A helical minibinder against a response regulatory domain

The surface covered by this binder is formed by two helices and the neighbouring loops of a response regulatory domain-containing protein from Elusimicrobiota. Leucines, valines and a loop proline give it a largely hydrophobic middle, while an arginine and several acidic side chains lie around the edge. Nothing described here was made or assayed; all structures and effects on binding are computed predictions.

Target sequence: MKKRILIVEDEASIIDLLTLVLTREGYEVFSCQTGRDAIATIKKVHPHLVILDVMLPGLDGASIVKIMSEDETLSSIPVIITSALVESEKLFSTHPQVKAFCSKPFVLTDFVAKAKQALGD

Starting binder, 91 residues: GKKRKRFIRRILEIINLFFDLVEENAKNPAADGIAIKIVKALLKEIDKEMDDDDVPPELKYLLINIKLSLEKYLEELERRKKKKDDDDDDQ

The two are predicted to dock like this:
Amino acid sequence: MKKRILIVEDEASIIDLLTLVLTREGYEVFSCQTGRDAIATIKKVHPHLVILDVMLPGLDGASIVKIMSEDETLSSIPVIITSALVESEKLFSTHPQVKAFCSKPFVLTDFVAKAKQALGD
Amino acid sequence: GKKRKRFIRRILEIINLFFDLVEENAKNPAADGIAIKIVKALLKEIDKEMDDDDVPPELKYLLINIKLSLEKYLEELERRKKKKDDDDDDQ
């Protein structure tokens, strides 16, 4: 049974890029393009890892992590934060559910390594 | 259209070649010199696409991600070669 990864990202080309590199590693990859839909999509997909952009239309990444941490069914799902803004890391530095921060543009091999580590692989 | 789809396919092919190279070179580290040459050739191909005015800026952003990844791997390969040379000299 393949582990499931959900990408929450509004830019289609970035979704395509991350989907390719994660699918190569044997993961089943799902995507969501708005923060508004993120929680419902997480509940539907039941991912083992969420890759979460900070700057999303609608509900921002910090709010999504907070909602996940307050829901017993979601609070154990590891999160990797992605952002073009270095300052965003401070928002998540003490959050135990956030396992890594990946700055944009990506070093793809480092990104894959962090995803594997967050999944215990 | 057709040009955008062909460009995306070419970018994805470069990514696949890069990951194939990383995987194969992990099995045979003695081939670091060959891997360095292949990475440098891929970087030249990417720089050619970066200079192509027909490539939309959004797609050039994908090339930046791949370029950074190749540059990071090149640095690692060159560091591994230098460390191996130093260890051999110390023996």

The starting binder met the target with its first and third helices. From the first, Leu12 and Ile15 rested on the target's Leu20, Phe18 lay against its Thr109, and Phe19 reached between the two target helices, while Asn16 and Asp20 engaged the target's Arg24. The third helix ran past the target's Ser13 and Leu17 and along its stretch from Pro105 to Asp110. Each step made one edit to the working design, the best one up to that point, and was judged against it.

The run began with Leu62→Lys in the binder's third helix, and predicted affinity was far lower. The leucine had sat against the target's Ser13 and Leu17. With lysine, the binder could not be placed reliably, so there were no new contacts to interpret. A charge is probably a poor substitute for a side chain that covers a target leucine. The starting binder remained the working design.

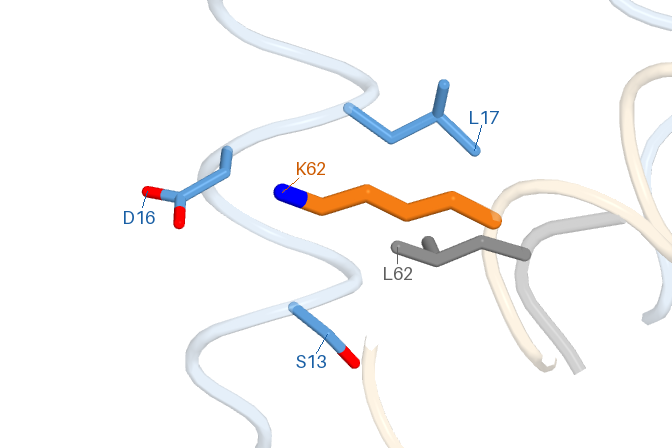
Leu62→Lys beside the target's Ser13, Asp16 and Leu17, with the old side chain in gray, the new one in orange and target residues in blue. Here and below, any dashes link polar atoms that lie close in one sampled model; some don't hold up in repeat predictions, and the text doesn't count them.

Ile15→Trp, in the binder's first helix, brought a large predicted loss. Isoleucine had touched the target's Leu20, and the tryptophan variant gave no trustworthy arrangement of the complex. Both side chains are hydrophobic, so the likely trouble was size, with too little room for an indole ring. The edit was dropped.

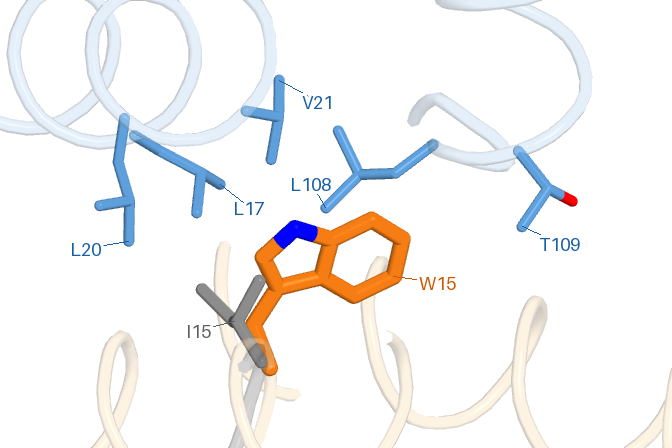
Ile15→Trp with the target's Leu17, Leu20, Val21, Leu108 and Thr109.

With Glu23→Thr, further along the same helix, the modelled interaction got weaker. The glutamate had only grazed the target's Arg24, and threonine made no consistent contact, although the binder's Asn65 picked up one with the target's Phe106. Even a loosely placed negative charge may help near an arginine. Glu23 was retained.

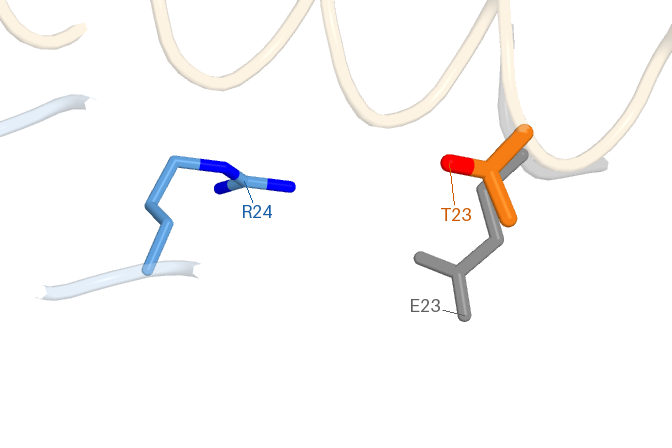
Glu23→Thr near the target's Arg24.

Phe18→Ser, also in the first helix, came out far behind in the prediction. The ring had lain against the target's Thr109, and without it the binder's position became uncertain. Serine offers almost none of that nonpolar surface, and the ring may also have helped hold the binder's own helices together. The phenylalanine stayed.

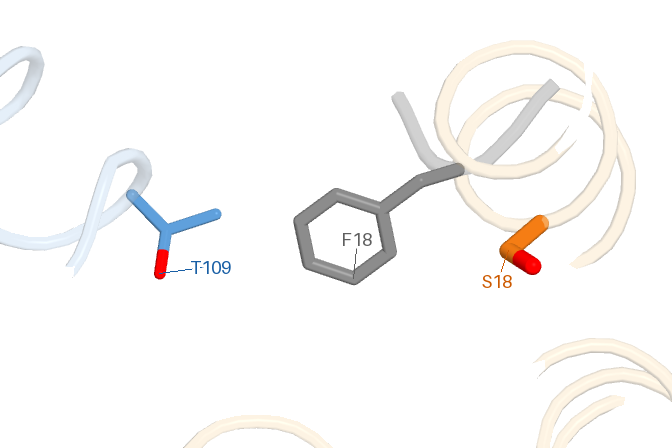
Phe18→Ser near the target's Thr109, with the variant laid onto the earlier design's pose.

Glu58→Ala, in the binder's third helix, left predicted affinity about the same. Glutamate had brushed the target's Glu11 and Ser13, and alanine still brushed Ser13. This marginal position seemed to contribute little either way, and the edit was not adopted.

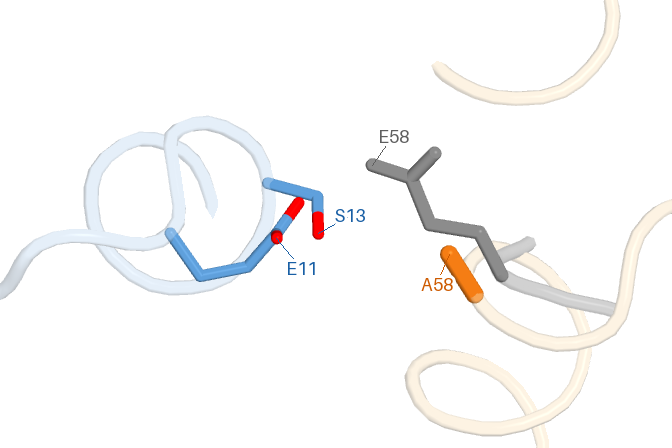
Glu58→Ala beside the target's Glu11 and Ser13.

Asn65→Ser, in the middle of that helix, gave a predicted gain. Asparagine had pressed against the target's Leu17 and Pro105 while hydrogen bonding to the backbone of its Phe106. Serine kept that hydrogen bond and traded the other contacts for one with the target's Leu108, and the binder's Lys72 added close contact with the target's Asp110. A shorter polar side chain may let the helix settle against the loop while still satisfying its backbone. This variant became the working design.

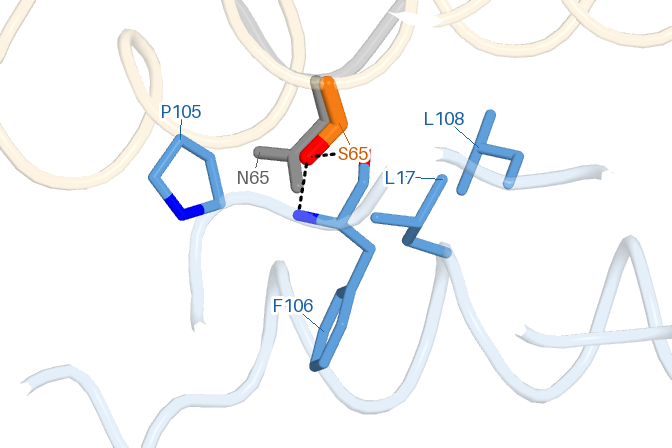
Asn65→Ser among the target's Leu17, Pro105, Phe106 and Leu108.

Back in the first helix, Ile15→Val made the modelled interaction stronger. In the working design, isoleucine touched the target's Leu20 and Leu108. Valine, though smaller by a carbon, kept both and reached the target's Leu17, as did the binder's Leu12. Taken with the tryptophan result, this suggested a tight hydrophobic site where less bulk lets the helix sit better. Val15 was carried forward alongside Ser65.

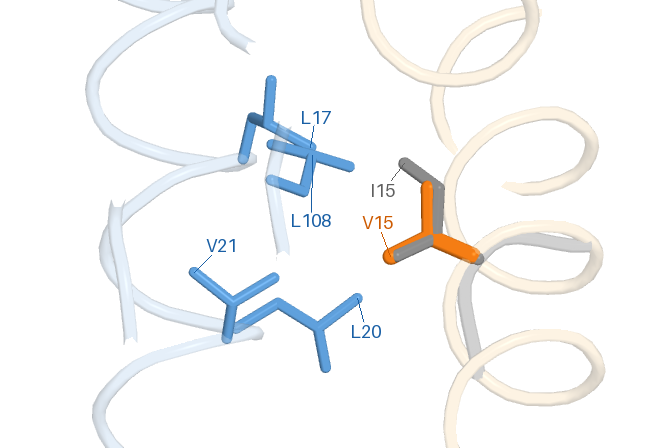
Ile15→Val with the target's Leu17, Leu20, Val21 and Leu108.

At the next position in the binder, Asn16→Tyr lowered predicted affinity sharply. Asparagine had leaned on the target's Leu20 and hydrogen bonded to its Arg24. Tyrosine touched both residues but made no such bond, and its ring evidently could not compensate. A potentially repulsive approach between the binder's Glu23 and the target's Glu25 also disappeared, without rescuing the variant. The edit was set aside.

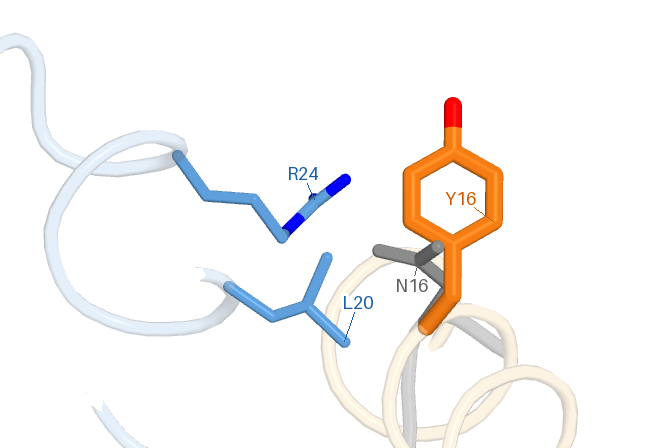
Asn16→Tyr beside the target's Leu20 and Arg24.

Leu12→Arg, a turn earlier in the first helix, came out behind in the prediction. Leucine had spread across the target's Asp16, Leu17 and Leu20, whereas arginine held only Leu20 and formed no salt bridge with the nearby aspartate. The binder's Val15 also lost the target's Leu108, though its Ser65 gained the target's Pro105. The target's leucines apparently suited a branched hydrocarbon better than a long charged chain, and Leu12 remained.

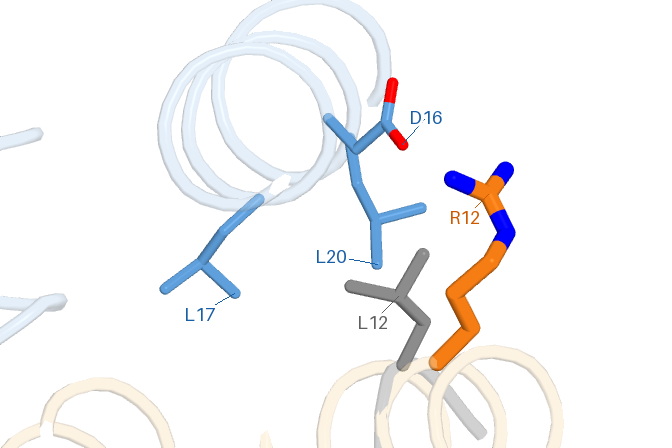
Leu12→Arg with the target's Asp16, Leu17 and Leu20.

The predicted loss from Asn16→Leu was large. Like tyrosine, leucine lay against the target's Leu20 and Arg24 without the hydrogen bond to the arginine. The binder's Leu12 also slipped off the target's Asp16, and its Glu23 again lost the close approach to the target's Glu25. Since leucine is about the size of asparagine, the missing polar group looked a likelier cause than bulk. The working design was unchanged.

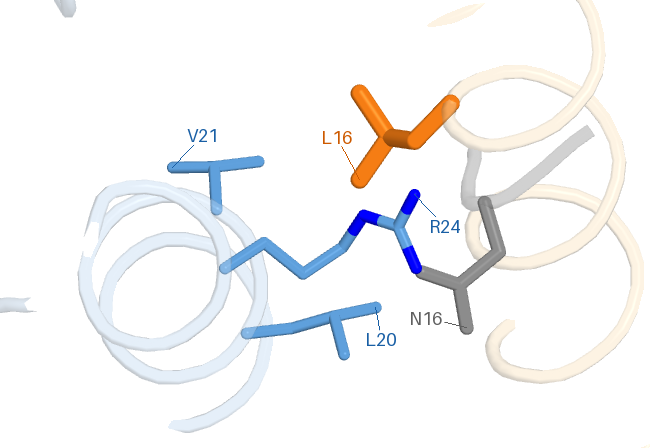
Asn16→Leu beside the target's Leu20, Val21 and Arg24.

After Asp20→Glu, in the first helix, predicted affinity was lower. Aspartate had formed a salt bridge with the target's Arg24, but glutamate barely reached it. The binder's Asn16 also lost the target's Leu20, while its Tyr61 gained the target's Ile14. The charge was the same, so the extra methylene probably put the carboxylate in the wrong place. Asp20 was kept.

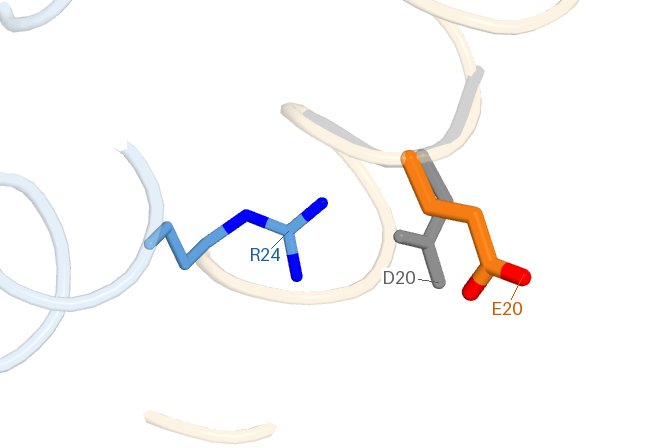
Asp20→Glu near the target's Arg24.

Asp85→Gly, toward the far end of the binder's third helix, made no appreciable difference to the modelled interaction. Neither residue had any lasting contact with the target. Glycine tends to loosen a helix, but that presumably mattered little so far from the interface. The edit was not carried forward.

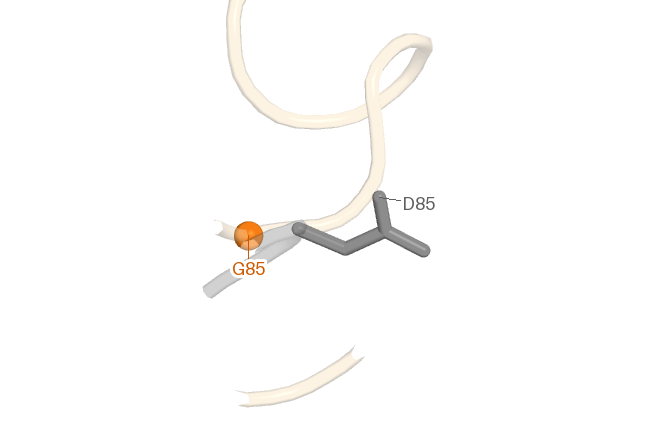
Asp85→Gly, with no target residue close enough to be drawn.

Leu62→Asn, in the third helix, produced a predicted loss. Asparagine preserved leucine's contacts with the target's Ser13 and Leu17 and even added a hydrogen bond to the Ser13 backbone, while the binder's Ser65 gained the target's Pro105. The contacts alone did not explain the result. Together with the lysine variant, it suggested that hydrophobic cover for the target's Leu17 was worth more than a polar bond. The leucine stayed.

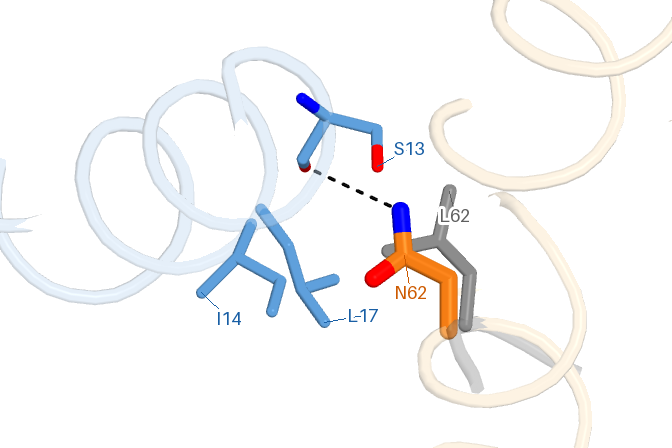
Leu62→Asn with the target's Ser13, Ile14 and Leu17.

Asn16→Gln, in the first helix, weakened the modelled interaction, though less severely than tyrosine or leucine had. Glutamine kept the hydrogen bond to the target's Arg24 and lay against that side chain, but gave up the target's Leu20. The amide therefore seemed to matter most, with asparagine's shorter reach letting it serve both target residues at once. Asn16 was retained.

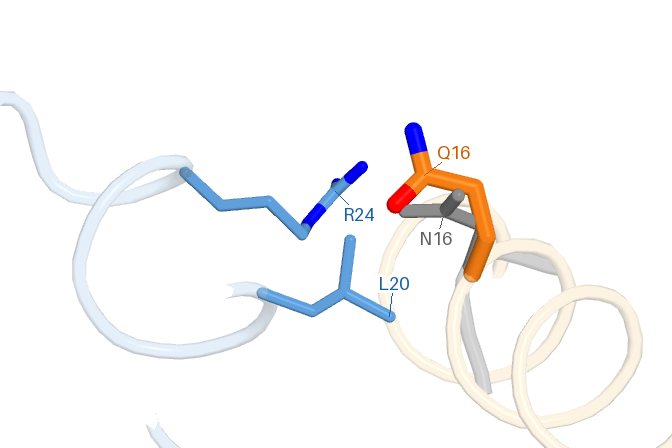
Asn16→Gln beside the target's Leu20 and Arg24.

Phe19→Asp, in the same helix, came out well behind in the prediction, a large drop. The ring had been surrounded by the target's Val21, Arg24, Leu108, Thr109 and Val112, and with aspartate no dependable binding mode emerged. Despite the nearby arginine, a small carboxylate would leave this mostly nonpolar hollow unfilled and be costly to bury. The edit was discarded.

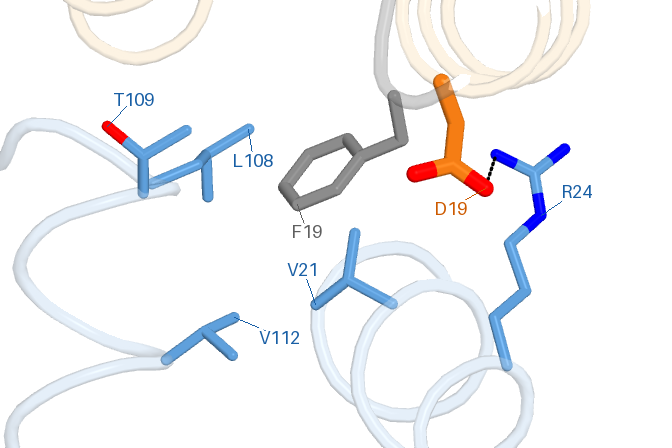
Phe19→Asp among the target's Val21, Arg24, Leu108, Thr109 and Val112.

For Phe19→Leu, predicted affinity was lower, by a smaller margin than for aspartate. Leucine still met the target's Val21 and Arg24 but lost its Leu108, Thr109 and Val112. Elsewhere, the binder's Ser65 and Ser69 gained contact with the target's Pro105 and Leu108 respectively, and its Leu62 lost the target's Ser13. Hydrophobic character apparently went only part of the way, with the ring needed to span both target helices. Phe19 remained.

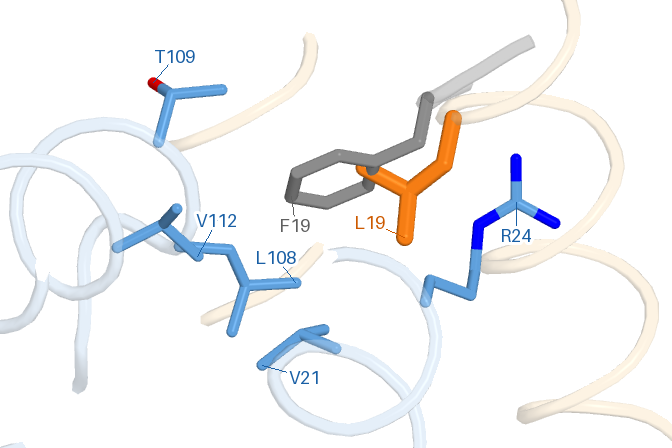
Phe19→Leu among the target's Val21, Arg24, Leu108, Thr109 and Val112.

With Ser65→Glu in the third helix, the modelled interaction became much weaker. Serine had nestled against the target's Phe106 and hydrogen bonded to its backbone; glutamate touched only the target's Pro105. Serine and asparagine can both donate a hydrogen bond, whereas a charged glutamate cannot and also needs more room, which may account for the drop. Ser65 stayed in the working design.

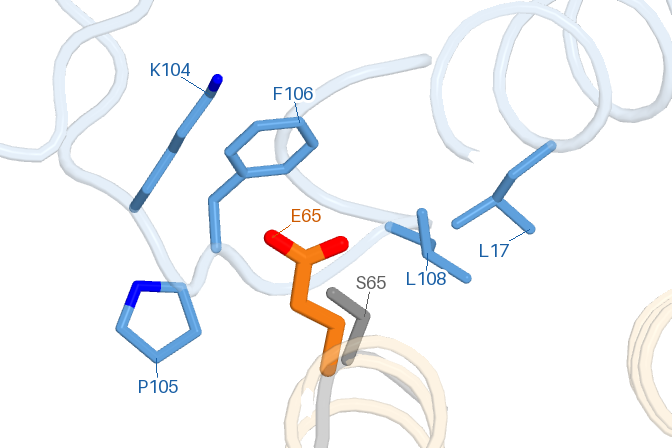
Ser65→Glu with the target's Leu17, Lys104, Pro105, Phe106 and Leu108.

Next door in the binder, Ile64→Leu came out ahead in the prediction. Both side chains rested on the target's Pro105, so the visible differences lay with the neighbours. The binder's Tyr61 gained the target's Ala84 and Lys104, and its Ser69 gained a hydrogen bond to the backbone of the target's Phe106. Leucine branches further from the backbone and favors helices more than isoleucine does, which may have seated this helix better along the loop. The edit was kept.

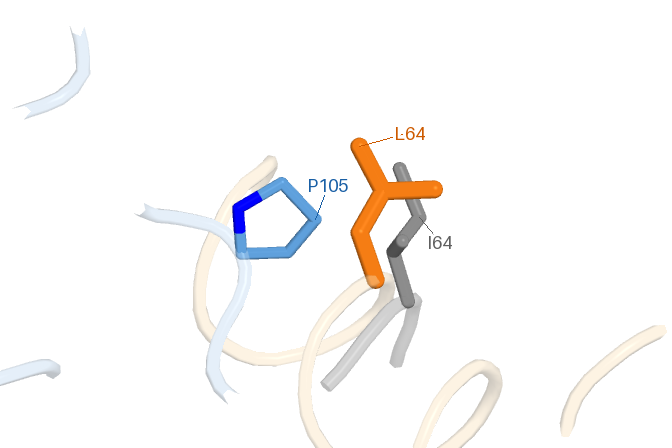
Ile64→Leu beside the target's Pro105.

That variant was the best of the run. It carried Ile15→Val, Ile64→Leu and Asn65→Ser, its predicted affinity was far higher than that of the starting binder, and its interface was modelled with confidence.

Final binder: GKKRKRFIRRILEIVNLFFDLVEENAKNPAADGIAIKIVKALLKEIDKEMDDDDVPPELKYLLLSIKLSLEKYLEELERRKKKKDDDDDDQ

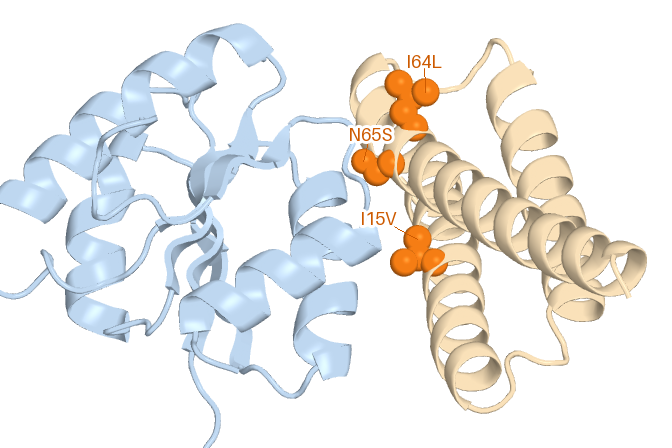
The whole final complex, with the target in pale blue, the binder in pale orange and the side chains that differ from the start as orange spheres.

For this target, the predictions favor a closely fitted hydrophobic core. Binder position 19 wants an aromatic ring spanning the target's Val21, Leu108 and Val112, with another phenylalanine at 18 against the target's Thr109. Leucines at binder positions 12 and 62 and a compact valine at 15 cover the target's Leu17 and Leu20. Charged or polar replacements in this core were disfavored, as was extra bulk at 15.

Around the core, the predictions favor short, well-placed polar groups. The target's Arg24 is best served by asparagine at binder position 16 and aspartate at 20, supported by glutamate at 23. Lengthening either of the first two, or removing the amide at 16, is to be avoided. Along the target's Pro105 and Phe106, the preference is for leucine at binder position 64 and a small hydrogen bond donor such as serine at 65, where a long acid fared badly. The binder's Arg4, Tyr61, Leu68, Ser69 and Lys72 also contacted the target in the final model but were never varied, while positions 58 and 85 appeared indifferent to the edits tried.